Researcher: The target is the large ribosomal subunit protein uL24 from Sulfurisphaera tokodaii: MVSHKPSKQRLLLYNLPKHQRHKLLTAKLSKELQQQYGIKRLAIRKGDTVKVMRGDKDVLNFEGKVVEVNRKTGRIAIEGLTRKKADGTPVYRWIHASKVIITKLDLSDAKRKEIIERKRKAREEYLKKKEQTTEAK

The starting design is a 70-residue minibinder: QSFEEMMYELIELMKENPDIDLDLAMDMAEDIAEEMGDKERAEELEDFARDVYEHRYEVYQEYLDSLASQ

How does it sit on the target?

Modeller: It is helical, with no reliable placement on the target. All structures and outcomes here come from computation, not laboratory measurement.

Researcher: Each round alters the best binder so far, the parent. What does K39L do?

Modeller: K39, in helix 3, has no assignable partner. The variant scores level with the parent, which stays. Leucine leaves the placement just as uncertain.

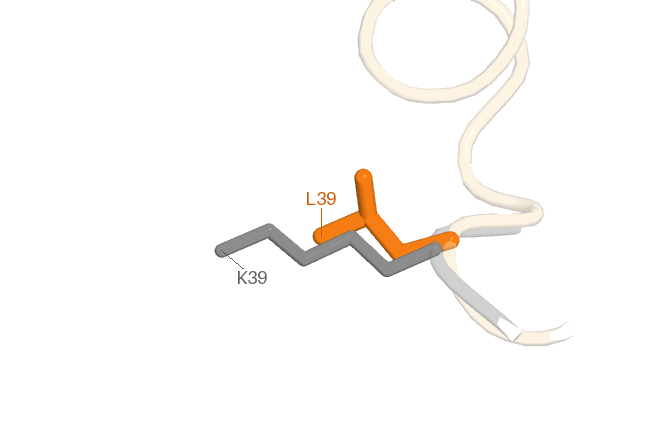
K39L, old binder overlaid on the new pose, with the old side chain gray and the new orange; target residues, blue in close-ups, are too distant to appear. In every panel, a dashed line is a polar contact in that particular model; only those that persist from model to model count as bonds in the text.

Researcher: And F48I, in the same helix?

Modeller: F48's partners are also unknown. This scores below the parent. There is still no dependable pose, so contacts cannot explain why.

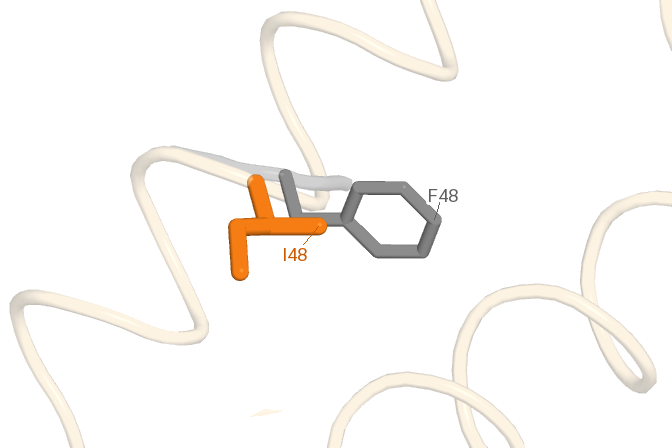
F48I, old binder overlaid on the new pose, with no target residue near enough to draw.

Researcher: What about D27Q+H55Y?

Modeller: D27 is in helix 2 and H55 in a loop, neither with known contacts. Together the replacements score below the parent. The binder remains unplaced, and their effects cannot be separated.

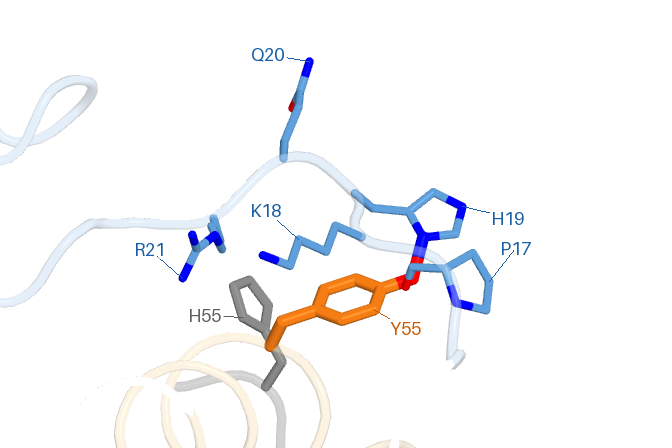
H55Y near target residues P17 to R21, old binder overlaid on the new pose.

Researcher: How does D51Q fare?

Modeller: D51 lies in helix 3, its partners unresolved. The variant scores slightly above the parent and takes its place. Q51 makes no consistent target contact; removing a negative charge may help, but no particular interaction accounts for it.

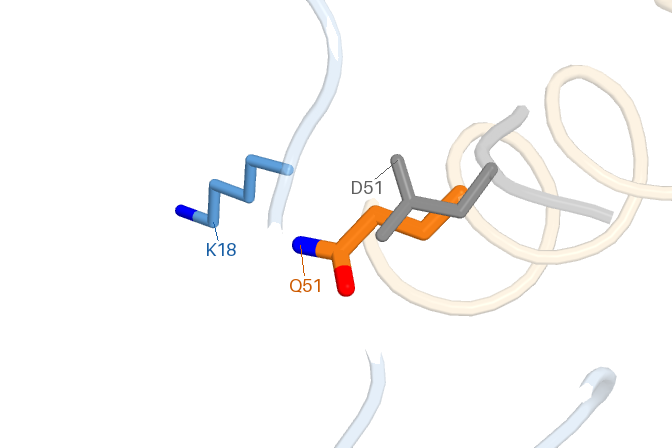
D51Q near target K18, old binder overlaid on the new pose.

Researcher: What happens with E4I+E62A?

Modeller: Neither E4 in helix 1 nor E62 in helix 4 touches the target consistently. The pair scores above the parent and is carried forward. The binder shifts, with I4 against target R10, A62 against target L12, and H55 now reaching target P17. Nonpolar side chains plausibly settle against these surfaces more easily than glutamates, though neither replacement can be credited alone.

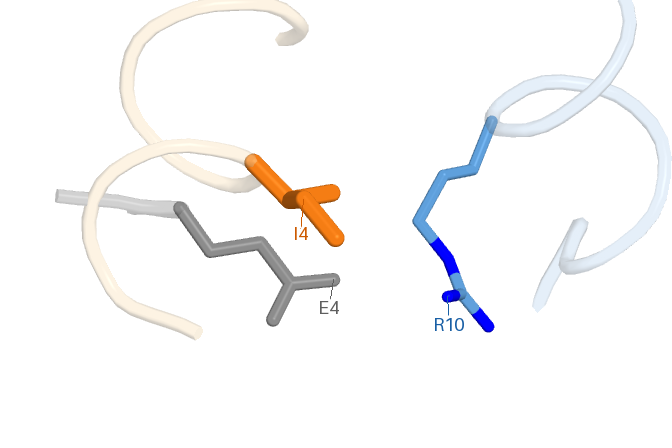
E4I beside target R10.

Researcher: And L22F+R50Y?

Modeller: L22 in helix 2 grazes target L24, while R50 in helix 3 rests against target H22 and hydrogen-bonds to it. The result is about even with the parent, so neither is kept. F22 packs against target L24, Y50 against target H19 and R21, and V59 meets target L12. Added packing may offset the lost hydrogen bond.

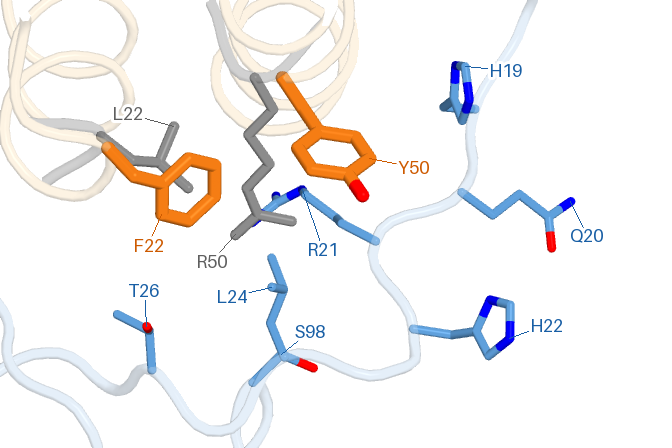
L22F+R50Y among target residues including H19, R21, H22 and L24.

Researcher: What about Q70T, at the binder's tail?

Modeller: Q70 lies against target K5. The scores are much the same, and the parent stays. In a shifted pose, T70 meets target K8 and helix 1 gains contacts near the target's N-terminus, but D31 loses its salt bridge to target K130. These changes may cancel.

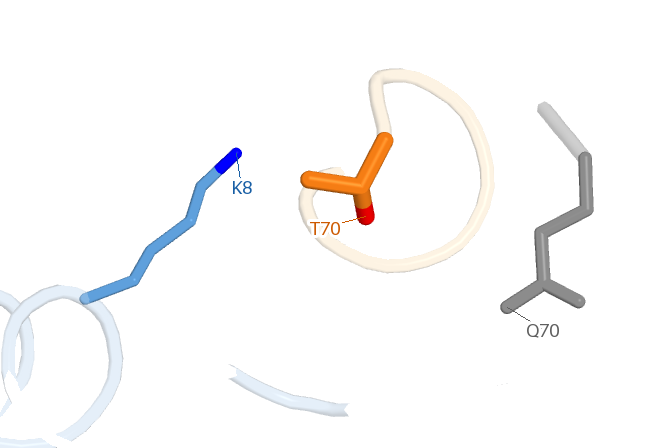
Q70T beside target K8, old binder overlaid on the new pose.

Researcher: What does N17Q do?

Modeller: N17, in the loop after helix 1, hydrogen-bonds to target K129. Glutamine scores above the parent and is kept. As the pose adjusts, Q17 hydrogen-bonds to the backbone of target A122 and to target E125, also packing against the latter. The extra methylene probably lets the same amide group reach better partners along this target helix.

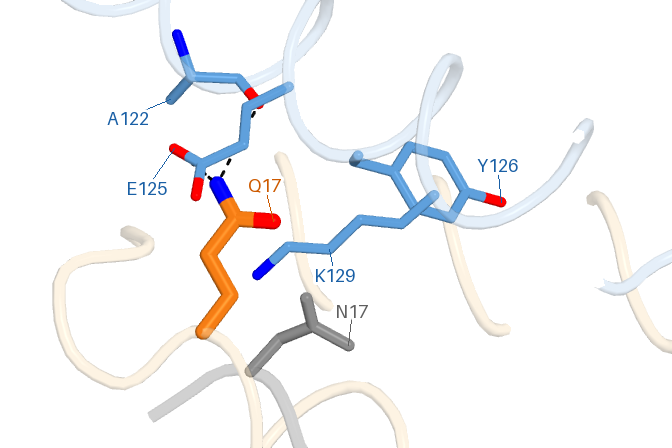
N17Q with target A122, E125, Y126 and K129.

Researcher: And D31W, in helix 2?

Modeller: D31 forms salt bridges with target K40 and K130 and a hydrogen bond with target Y126. Tryptophan scores level with the parent and is not adopted. The binder moves, laying W31 against target A122, R123 and Y126. Helix 1 gains some contacts while E16 and Q17 lose others, so aromatic packing seems to compensate for lost polar interactions.

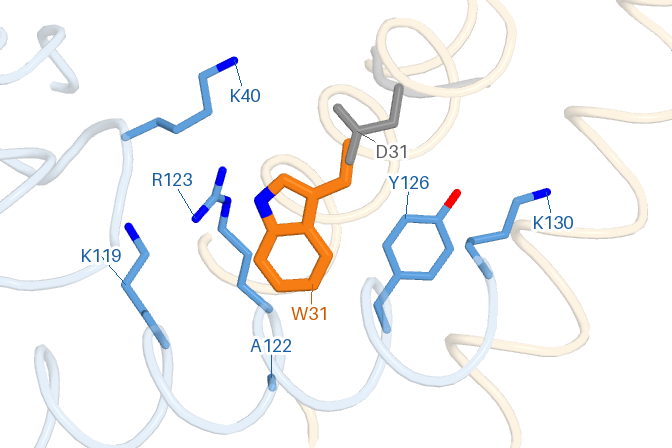
D31W with target residues including K40, A122, R123, Y126 and K130.

Researcher: What comes of Q17N+Q51D?

Modeller: Q17 holds target A122 and E125, and Q51 only brushes target K18. Restoring both starting residues scores below the parent. In the altered pose, N17 returns to target K129 and D51 skims target P17. That agrees with the earlier single replacements, although this round cannot apportion the loss.

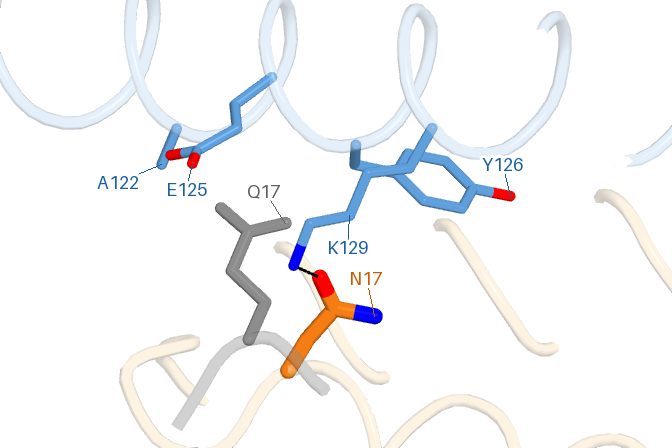
Q17N with target A122, E125, Y126 and K129.

Researcher: How about I11Y, in helix 1?

Modeller: I11 has no lasting contact with the target. The variant scores far below the parent, and the binder can no longer be placed reliably. Perhaps isoleucine supports the binder's own helix packing, which a bulkier tyrosine disturbs, but the interface contacts do not establish that.

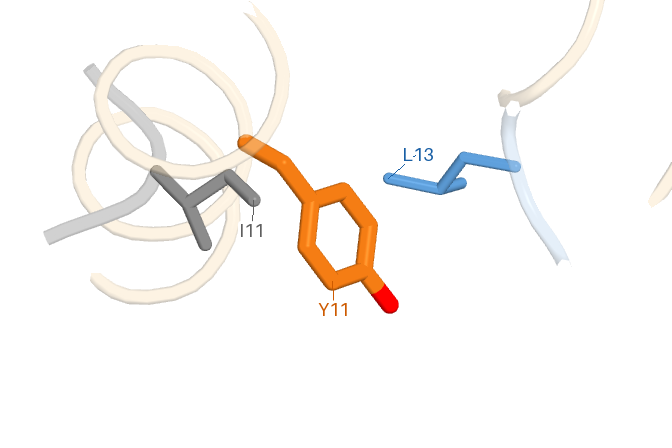
I11Y near target L13.

Researcher: And E30Q?

Modeller: From helix 2, E30 forms salt bridges with target K28, K40 and R41. The replacement puts the design below the parent. Q30 hydrogen-bonds to K28 and R41, but the pose shifts and binder L22 and R50 leave target L24. Since glutamine is nearly the same size, this basic cluster probably favors the negative charge itself.

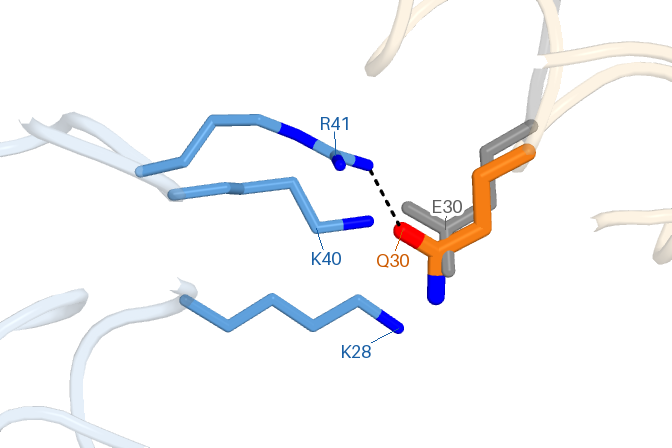
E30Q with target K28, K40 and R41.

Researcher: What does Q51N give?

Modeller: Q51 has just its glancing contact with target K18. Asparagine scores below the parent. N51 packs against K18, but the binder shifts, losing E16's backbone hydrogen bond to target K129 and Q17's packing against target E125. The shorter amide may gain local contact at the expense of the wider fit.

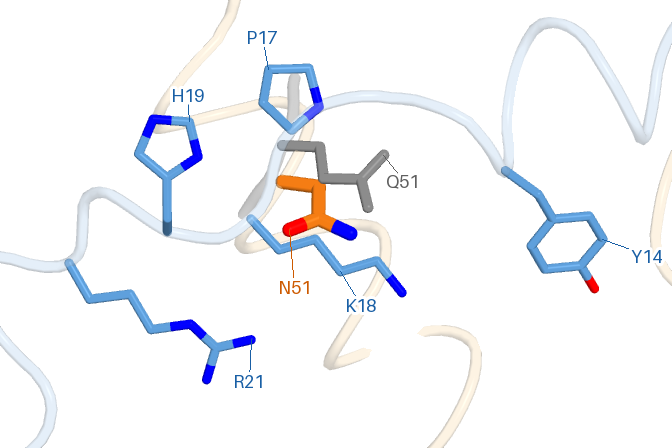
Q51N with target Y14, P17, K18, H19 and R21.

Researcher: And V59D, in helix 4?

Modeller: V59 sits against target L16. This variant also scores below the parent. The pose changes, and D59 finds no stable partner. A carboxylate is costly to strip of water beside a leucine, which likely explains the drop.

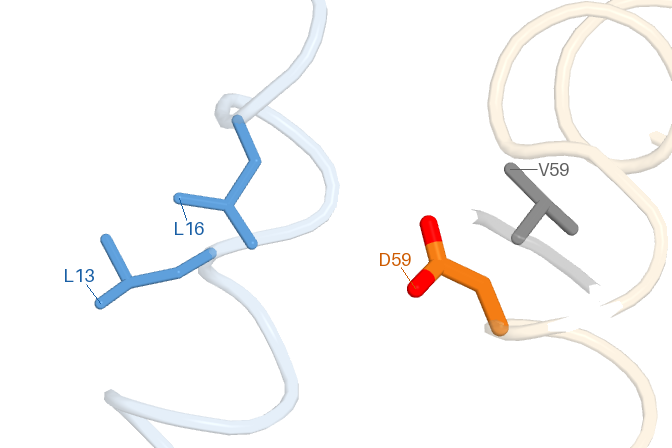
V59D with target L13 and L16.

Researcher: What about Q51E?

Modeller: The parent's Q51 lightly touches target K18. Glutamate scores far below it. E51 packs against target R21 and forms a salt bridge, while the repositioned binder loses Q17's bond to target A122 and R50's contact with target L24. The new charge pair may draw the binder out of a better arrangement.

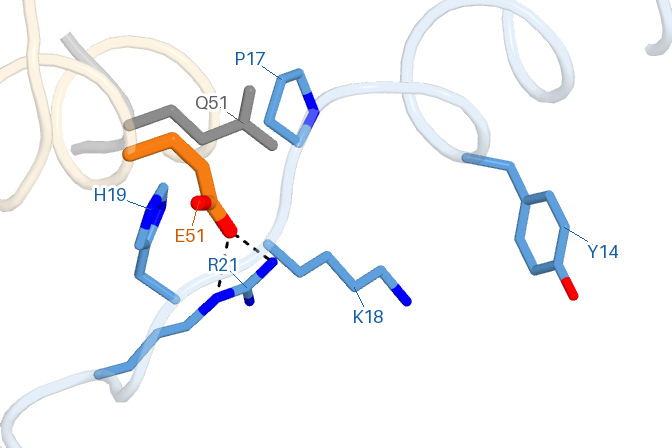
Q51E with target Y14, P17, K18, H19 and R21.

Researcher: And Q51D alone?

Modeller: It starts from the same faint contact between Q51 and target K18, and scores below the parent. D51 also pairs with target R21, and the binder shifts, taking M26 off target R41 and V59 off target L16. Across these variants, position 51 appears to favor both neutrality and glutamine's length.

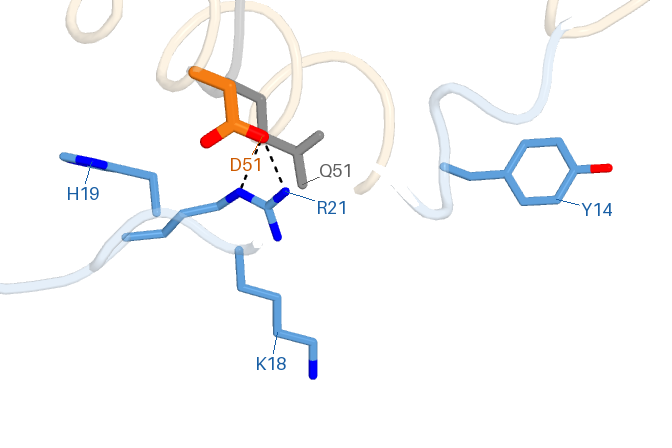
Q51D with target Y14, K18, H19 and R21.

Researcher: How does Y63W do?

Modeller: Y63, in helix 4, has no regular target partner. With tryptophan, the design scores below the parent. W63 reaches target L12 and L16, but in the shifted pose V59 loses L16, and binder L22 and R50 lose target L24. The larger ring seems to displace existing packing.

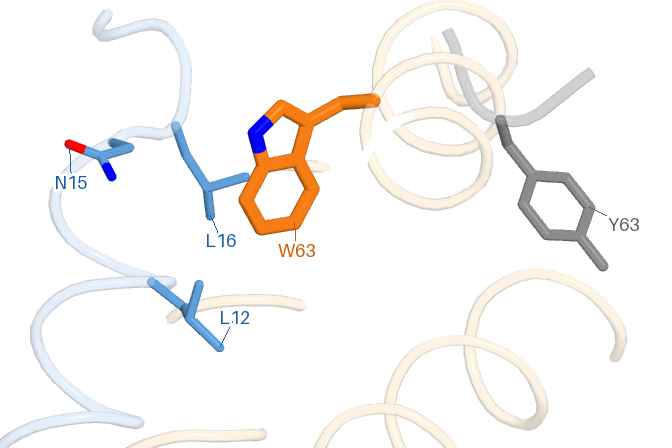
Y63W with target L12, N15 and L16, old binder overlaid on the new pose.

Researcher: And H55K?

Modeller: H55 nestles against target P17 and H19, hydrogen-bonding to the latter. Lysine scores far below the parent. K55 lies against target L13 and L16 instead, and the binder's movement costs Q17 its bond to target A122 and its packing against target E125. A flexible, charged chain probably cannot reproduce the ring's combination of shape and hydrogen bonding.

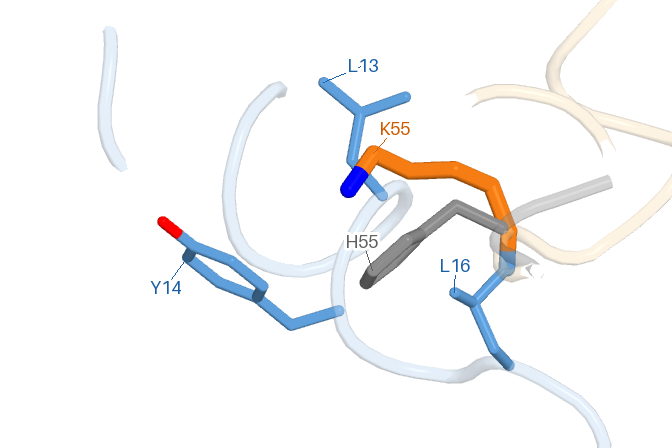
H55K with target L13, Y14 and L16, old binder overlaid on the new pose.

Researcher: Which design comes out best overall?

Modeller: The one carrying E4I+N17Q+D51Q+E62A: QSFIEMMYELIELMKEQPDIDLDLAMDMAEDIAEEMGDKERAEELEDFARQVYEHRYEVYQAYLDSLASQ

It scores far above the starting design, and its interface is predicted with moderate confidence.

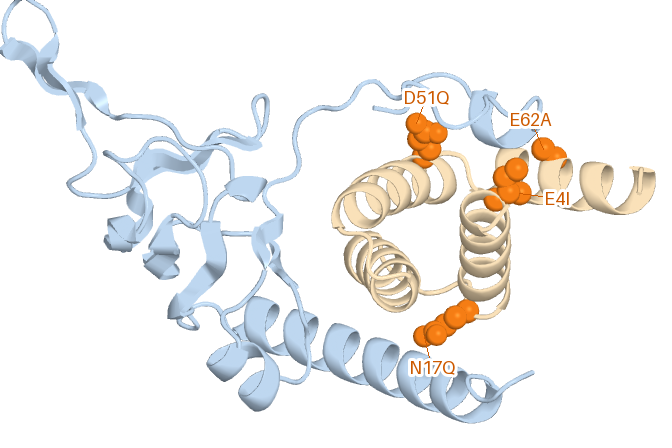
The final complex, target pale blue and binder pale orange, with side chains that differ from the start as orange spheres.

Researcher: So what does this target want from a binder?

Modeller: The predictions favor an acidic helix 2 facing the target's basic residues. Binder E30 pairs with target K28, K40 and R41, and scores above its neutral counterpart. Binder D21, D23, D27, D31 and E35 extend the salt bridges to target K119, R123 and K130, although position 31 tolerates tryptophan. Alongside, binder L24 and M28 cover target Y126, and glutamine at 17 reaches target A122 and E125.

Toward the target's N-terminus, they favor nonpolar packing: binder I4 on target Q9, Y8 on L11, F48 on L13 and V59 on L16, with histidine at 55 against target P17 and H19. I4 and A62 are supported only as a pair. Isoleucine at 11 and glutamine at 51 are preferred despite little direct contact.

They disfavor acids at binder positions 51 and 59, asparagine at 17 or 51, lysine at 55, and greater bulk at 11 or 63. A new salt bridge or packing contact can come with a lower score when the rest of the modelled interface shifts around it.